Reading a nanobody interface on the toxin HicA

The target is the bacterial toxin HicA: MKEITEDIAMLQQRIASIKFNELVRICDRWFGNPRINGGSHRVYAMPWPGDPRVNIQQGRGNTAKAYQVKQVIDALSRLEGQHGSA

The starting binder is a nanobody: QVQLVESGGGLVQAGGSLRLSCVVSGSISDNFNAGWYRQAPGKQRELVAAIMKGNVAYYVDSVKGRFTISKDNAKKTVYLQMNSLKPEDTADYFCNLRLGWDDDDDVWGQGTQVTVSS

Predicted complex (target, then binder):
């Protein structure tokens, strides 16, 4: 899908700079509704067992954690590569 | 509360095709994640294919290229088109909406049996 490819590319360019709210919008778009733990933890179910899993937490000042952004990129890339539109 | 009714299973020769349907009733969001699972005798239930909210599909390696998952949000129906069937695909097939969640709150239907003869 063109839109998922664009989101992956944007995240790759902005691993250190993307804000938490921006990351949430992308995760909600592709992974569905999260379970929300303790107000700041969002856990998204993945269709595969094991890694990558997607659990994102707000840091100080609407920050996103770089390793979680990388996990989101890995999960999106796996969905893109296994997407059944061909 | 949500109810799931699977249908479309049956006996088919190897190389044949079947299309499974799962009708979802009850209170459900307009755009949902869904998956098809299967359970062969003596084995644990395993995911076969999933369709995500954004209409992106995921397949386990053993069915990739042979099975196609789709959904119709208006009909609240999930489909699994199964082509090039093999005896190893013989199992009870179940649909579910709680993809990847590990808790015991899942609601399952009765399933639909697929039997592939050689």
């Amino acid at each position: 899908m063109k839109e998922i490819t664009e989101d992956i590319a944007m995240l790759q360019q902005r691993i250190a700079s993307i804000k938490f709210n921006e990351l949430v919008r992308i995760c909600d778009r592709w992974f569905g509704n999260p379970r929300i733990n303790g107000g700041s933890h969002r856990v998204y179910a993945m269709p595969w067992p094991g890694d990558p899993r997607v659990n994102i937490q707000q840091g100080r000042g609407n920050t996103a954690k770089a390793y979680q952004v990388k996990q989101v990129i890995d999960a999106l890339s796996r969905l893109e590569g296994q997407h059944g539109s061909a | 509360q949500v109810q799931l009714v699977e249908s479309g299973g049956g006996l088919v020769q190897a190389g044949g095709s079947l299309r499974l349907s799962c009708v979802v009733s009850g209170s459900i969001s307009d755009n949902f994640n869904a998956g098809w699972y299967r359970q062969a005798p003596g084995k644990q239930r395993e995911l076969v294919a999933a369709i995500m909210k954004g209409n992106v599909a995921y397949y386990v390696d053993s069915v990739k290229g042979r099975f196609t998952i789709s959904k119709d949000n208006a009909k609240k129906t999930v489909y699994l088109q199964m082509n090039s069937l093999k005896p190893e695909d013989t199992a009870d097939y179940f649909c579910n909406l709680r993809l990847g969640w590990d808790d015991d709150d899942d609601v399952w239907g009765q399933g639909t049996q697929v039997t592939v003869s050689s």

On the target, the site includes a helix end and turn at Arg29 to Asn33, a strand bearing Arg35, a loop from Ala45 to Trp48, and the last helix with its tail. The binder's CDR2 initially lies across target Trp30, Phe31, Pro47 and Leu79, while CDR3 reaches Arg35. Residues are numbered sequentially along each chain, without an antibody numbering scheme. All structures and changes in binding described here are computed, and none is measured. Every swap is in the binder, and each design is compared with the current lead, which at first is the starting sequence.

The first design combines Arg98Lys and Trp101Gly in CDR3, and it is a poorer predicted binder. Arg98 sits near the like-charged target Arg35, while Trp101 rests against Arg35, Val43, Tyr44 and Ala45. Glycine gives up that broad ring, a plausible cost, but the variant cannot be placed reliably and the two swaps cannot be separated.

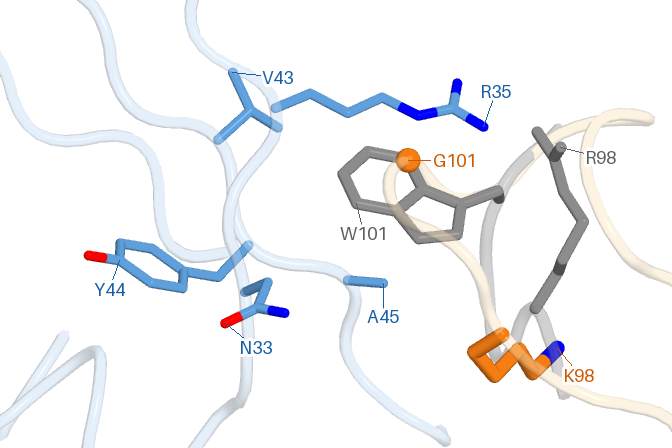
Trp101Gly and Arg98Lys near target Arg35, Tyr44 and Ala45, with the variant laid onto the earlier pose, old side chains in gray, new ones in orange and target residues in blue. These views use one predicted model apiece and draw its polar contacts as dashes; some don't hold up in repeat predictions, and the text doesn't count them.

With Arg98Lys and Asp104Glu together, predicted binding is greatly reduced. Both CDR3 swaps preserve charge, and Asp104 has no lasting contact to lose. The modelled arrangement is again uncertain, so the cause stays open.

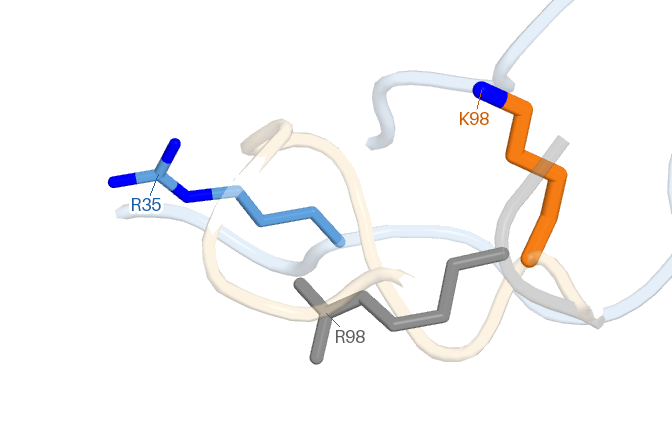
Arg98Lys shown with target Arg35.

Asp106Gln, also in CDR3, ranks lower. It removes a negative charge that makes no regular contact with HicA, and there is no trustworthy model of the new complex to explain the drop.

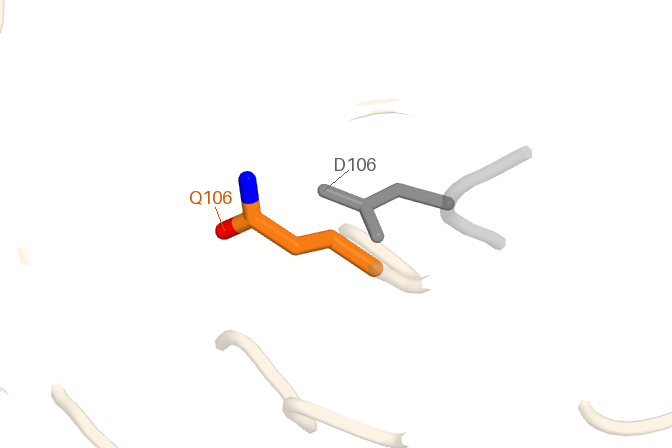
Asp106Gln, with no target residue near enough to draw.

Lys53Gln in CDR2 is predicted to strengthen binding. Lysine leans only on target Gly32, whereas glutamine also reaches Arg29 and Trp30, and binder Tyr58 now presses against target Arg78. A neutral amide probably settles beside Arg29 more easily than another positive charge does. This design becomes the current lead.

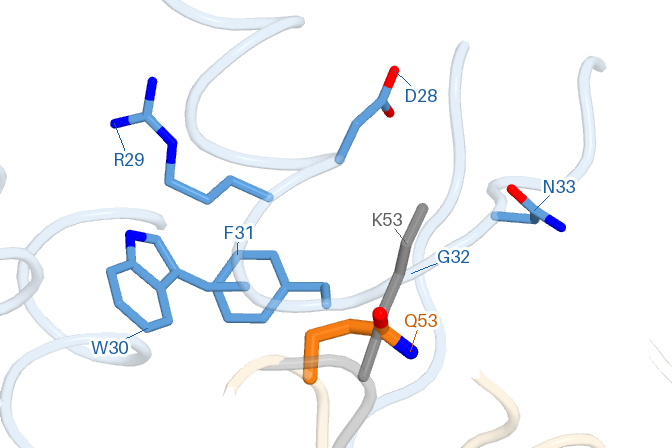
Lys53Gln beside the target stretch from Asp28 to Asn33.

At the neighboring position, Gly54Met gives a better predicted binder. Glycine only grazes target Met1 and Trp30, but methionine lies against Trp30. A flexible nonpolar chain suits an aromatic surface, which may outweigh the contacts lost between binder Met52 and target Phe31 and between binder Tyr58 and target Arg78. Met54 is carried forward.

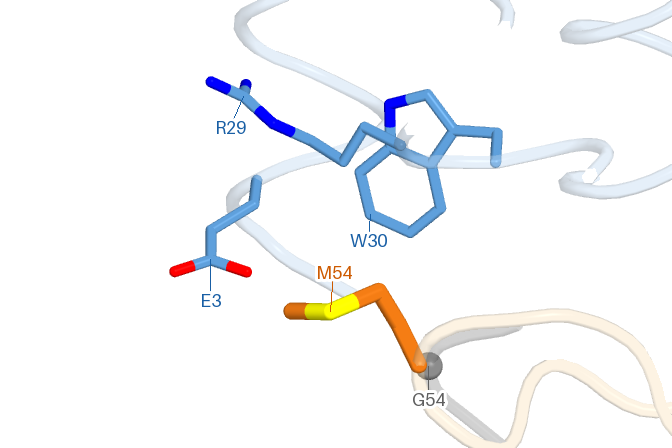
Gly54Met with target Glu3, Arg29 and Trp30.

Gly100Leu in CDR3 leaves predicted binding essentially unchanged. Glycine brushes target Ala45 and Met46, and leucine finds no lasting partner, although binder Met52 regains target Phe31. Nonpolar bulk usually needs a surface to bury against. The current lead stays.

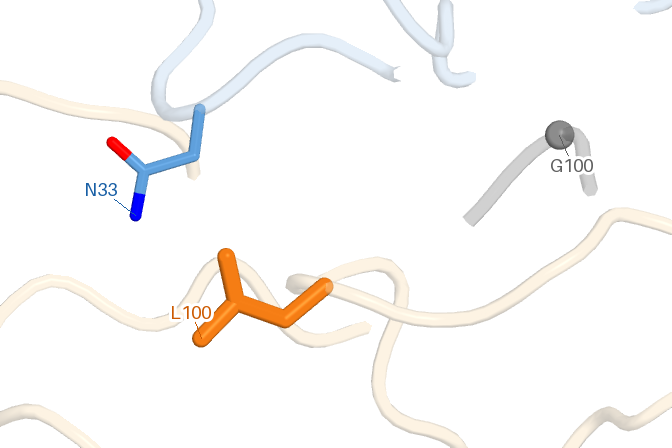
Gly100Leu near target Asn33, with the old binder laid onto the new pose.

The CDR2 pair Met54Leu and Tyr58Lys is predicted to weaken binding sharply. Met54 covers target Trp30, while Tyr58 lies on Pro47 and Trp48 and hydrogen bonds to Arg78. Lysine would bring a positive charge to a largely nonpolar patch beside an arginine. That is a reasonable suspicion, but there are two swaps and no dependable structure.

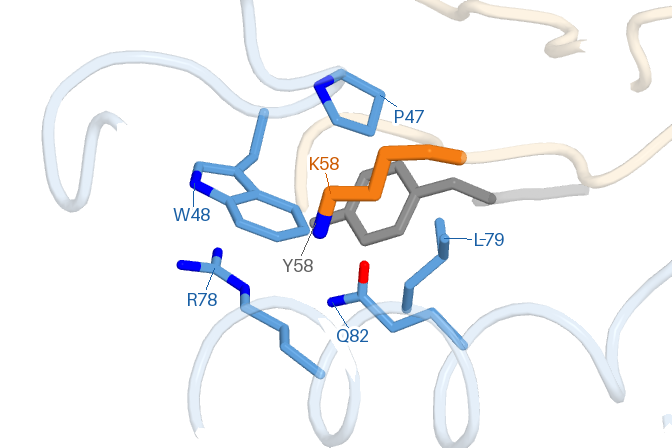
Tyr58Lys among target Pro47, Trp48, Arg78, Leu79 and Gln82.

For Asp103Glu in CDR3, predicted binding is about the same, and the swap is not kept. Aspartate forms a salt bridge with target Arg35, and the longer glutamate holds no consistent contact. The bridge apparently adds little, as is common for ion pairs exposed to water.

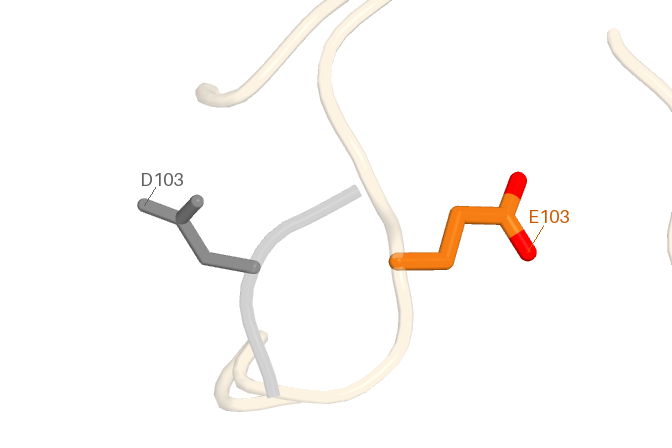
Asp103Glu, with the old binder laid onto the new pose and no target residue within drawing range.

Trp101Tyr ranks level with the current lead and is set aside. The smaller ring keeps target Arg35 but lets go of Val43, Tyr44 and Ala45. New CDR2 contacts with target Phe31 and His83 may compensate, or the full tryptophan surface may be unnecessary.

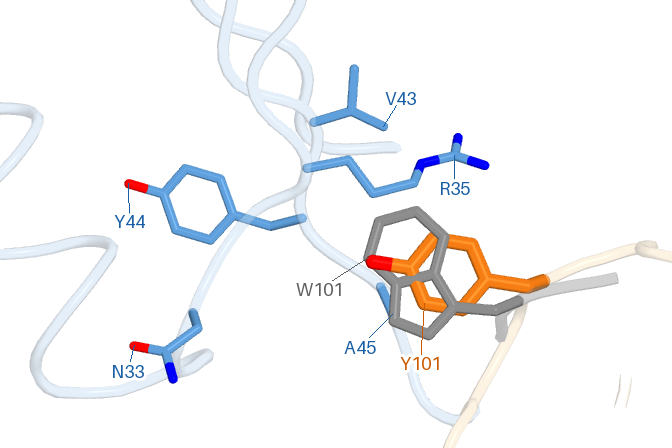
Trp101Tyr with target Asn33, Arg35, Val43, Tyr44 and Ala45.

Tyr58Leu is predicted to boost binding. Leucine gives up the hydrogen bond to target Arg78, keeps Pro47 and Trp48, and adds Leu79 and Gln82. The binder's framework also engages, with Tyr37 hydrogen bonding to the backbone of target Pro47 and Leu47 meeting target Trp48. Binder Met52 recovers target Phe31, while Val56 loses target Leu79. A compact nonpolar side chain seems to let the surfaces fit more closely. This is the new current lead.

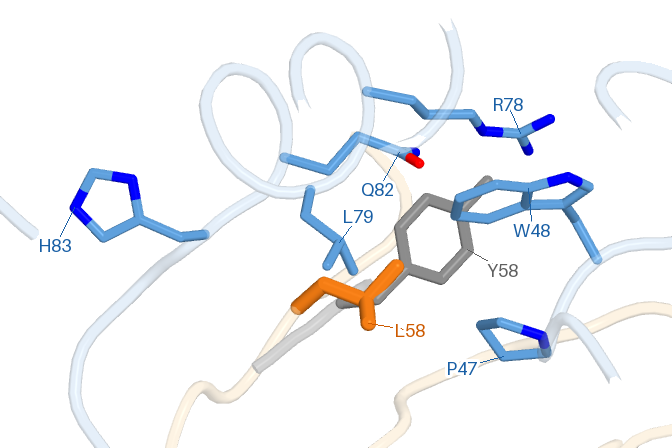
Tyr58Leu with target Pro47, Trp48, Arg78, Leu79, Gln82 and His83.

Combining Asn33Arg in CDR1 with Leu58Pro makes a poorer predicted binder. Position 33 trades its hydrogen bond to the backbone of target Phe31 for bonds to the backbone of Ala45 and Met46. Proline retains target Leu79 and Gln82 but leaves Pro47 and Trp48, and binder Leu47 and Ala50 also lose contacts with that loop. This looser hold may be the cost, though either swap could be responsible.

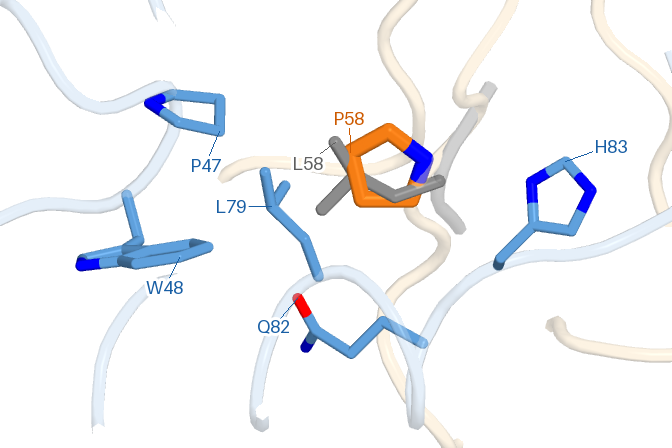
Leu58Pro with target Pro47, Trp48, Leu79, Gln82 and His83.

Asn33Ser alone ranks far lower. Serine is probably too short to reach the backbone of target Phe31, and that hydrogen bond disappears. So does the bond from binder Asn31 to target Asn33, along with packing on target Pro47 and Arg29. The asparagine appears to position its neighbors as well as making its own bond.

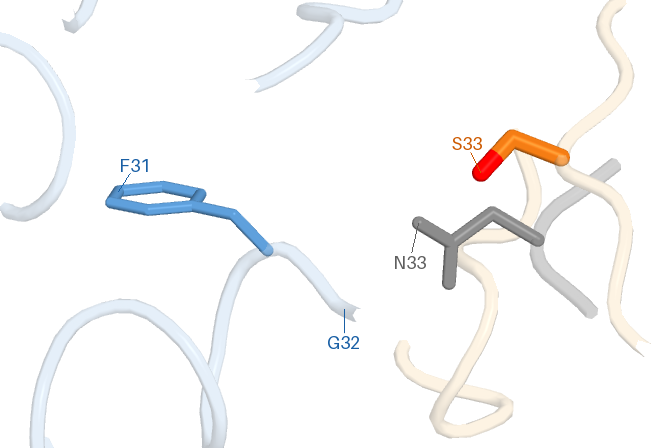
Asn33Ser beside target Phe31 and Gly32.

Ala57Asn in CDR2 with Gly100Ser makes no real difference to predicted binding, and neither is retained. Position 57 keeps its backbone pairing with target Gly84 and gains a backbone hydrogen bond to His83, but loses Ala86. Binder Tyr59 loses target Ser85, and Ser100 finds no partner. The changes along the target's tail may roughly cancel.

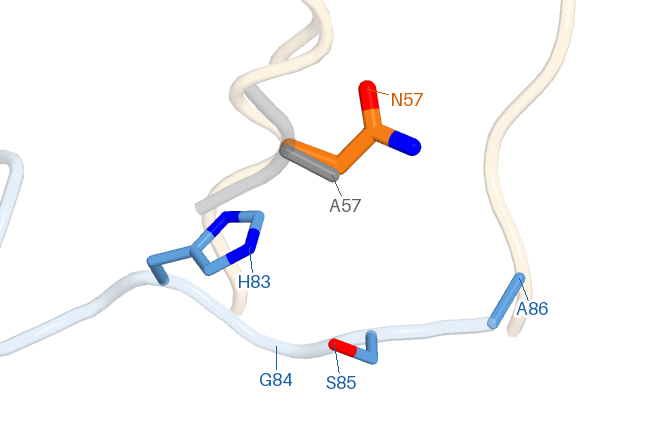
Ala57Asn along target His83 to Ala86.

Asp106Gln, now made in the current lead, is predicted to diminish binding severely. Neither side chain holds onto the target, and the only loss is between binder Leu47 and target Pro47, which hardly explains so large an effect. The aspartate may shape CDR3 or supply favorable charge from a distance.

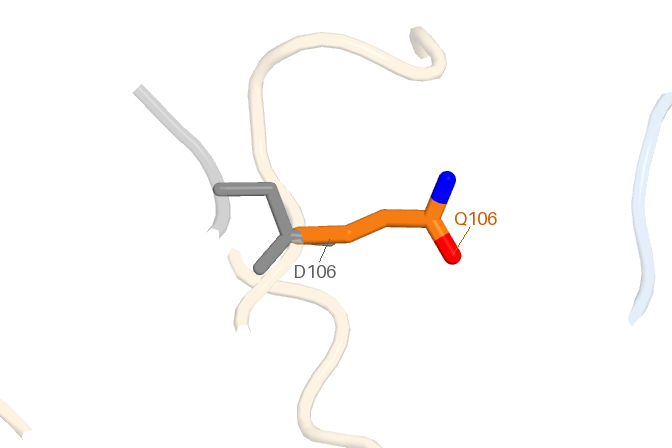
Asp106Gln, again with no target residue close enough to show.

When Asn31His in CDR1 accompanies Ala57Asn, predicted binding is reduced. Histidine drops the hydrogen bond to target Asn33, and Asn57 behaves as before. CDR3 gains bonds to target Met46 and Arg35, while contacts with Trp48, Arg29 and Ser85 are lost. Since Asn57 appeared in a neutral pair, suspicion falls on His31, but no design isolates it.

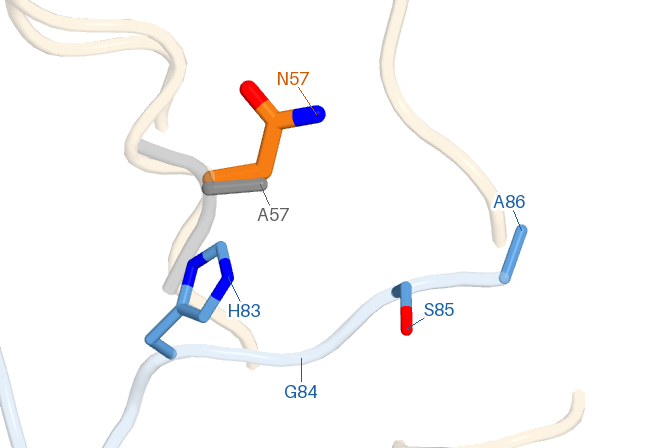
Ala57Asn next to target His83, Gly84, Ser85 and Ala86.

Tyr59Lys in CDR2 is a much poorer predicted binder. Tyrosine pairs its backbone with target Gln82, lies over Gly84 and Ser85, and hydrogen bonds to the backbone of Ser85. Lysine merely skims Gln82 and Ser85, and binder Lys64 loses its bond to target Gly81. The flat ring likely gives the tail a platform that a flexible charged chain cannot.

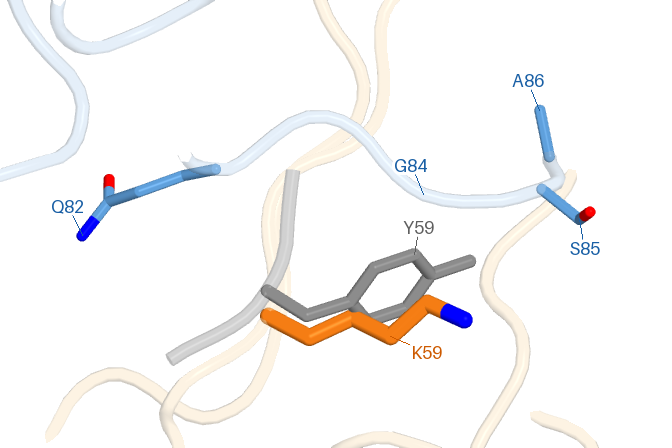
Tyr59Lys with target Gln82, Gly84, Ser85 and Ala86.

With Gly100Arg and Trp101Gly together, predicted binding is improved. Trp101 no longer has a stable contact in the current lead, so there is little to lose, and its replacement lightly touches target Arg35 and Ala45. Where Gly100 only brushed Ala45, Arg100 hydrogen bonds to Arg35 through its own backbone, so this is no salt bridge. The swaps may jointly reshape the loop, and both pass into the current lead.

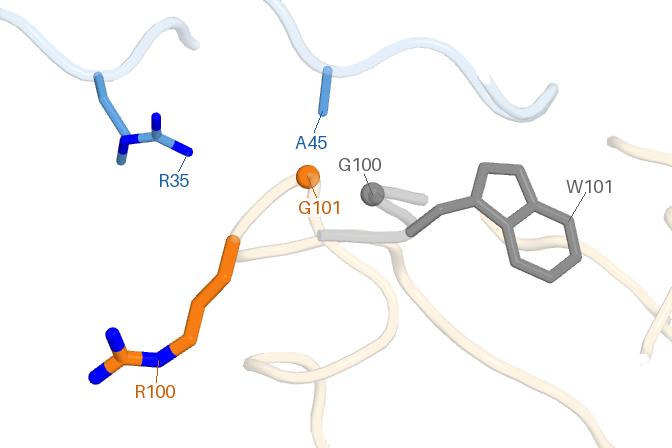
Trp101Gly and Gly100Arg near target Arg35 and Ala45, with the old binder laid onto the new pose.

Gln53Lys restores the original residue and ranks much lower. Glutamine spans target Arg29 through Gly32, while lysine retreats to Gly32 alone. Binder Arg100 also loses its bond to target Arg35, and added packing on Leu79 and Trp48 does not make up the difference. This agrees with the earlier inference about positive charge near Arg29.

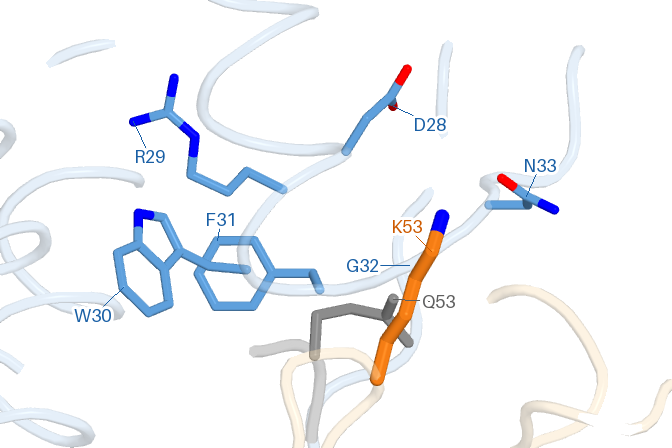
Gln53Lys beside target Asp28 to Asn33.

Arg100Leu is predicted to weaken binding. Leucine rests against target Arg35 and Ala45, but the backbone hydrogen bond to Arg35 is gone. Arginine may favor the loop shape that allows this bond, and nonpolar packing does not appear to replace it.

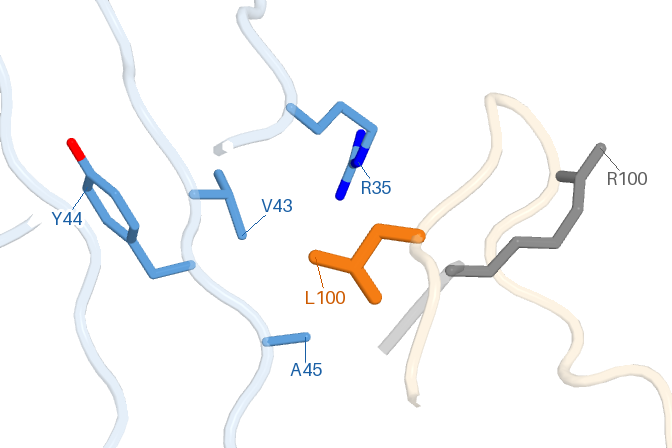
Arg100Leu with target Arg35, Val43, Tyr44 and Ala45.

The best design overall carries Lys53Gln, Gly54Met, Tyr58Leu, Gly100Arg and Trp101Gly. It is a far better predicted binder than the start, with a confidently modelled interface.

Its sequence is: QVQLVESGGGLVQAGGSLRLSCVVSGSISDNFNAGWYRQAPGKQRELVAAIMQMNVALYVDSVKGRFTISKDNAKKTVYLQMNSLKPEDTADYFCNLRLRGDDDDDVWGQGTQVTVSS

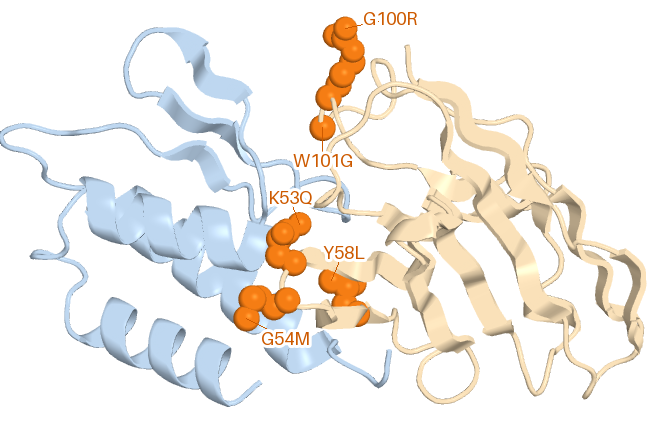
The final complex, with the target in pale blue, the binder in pale orange and side chains that differ from the start as orange spheres.

For this target, the predictions favor an interface carried largely by CDR2. Binder position 53 does best with a neutral amide along target Arg29 to Gly32, and position 54 with a flexible nonpolar chain on Trp30. Position 58 favors compact, nonpolar leucine, although in the final model it contacts only target Gln82, leaving binder Tyr37, Leu47, Ala50 and Met52 to hold the Pro47 loop. Position 59 needs its tyrosine ring against the target's tail, and binder Asn33 supplies an amide for the backbone of target Phe31. In CDR3, arginine at 100 with glycine at 101 is favored beside target Arg35.

The predictions argue against lysine at 53 or 59, serine at 33 and leucine in place of Arg100. They also favor keeping Asp106, even though it makes no lasting contact with HicA.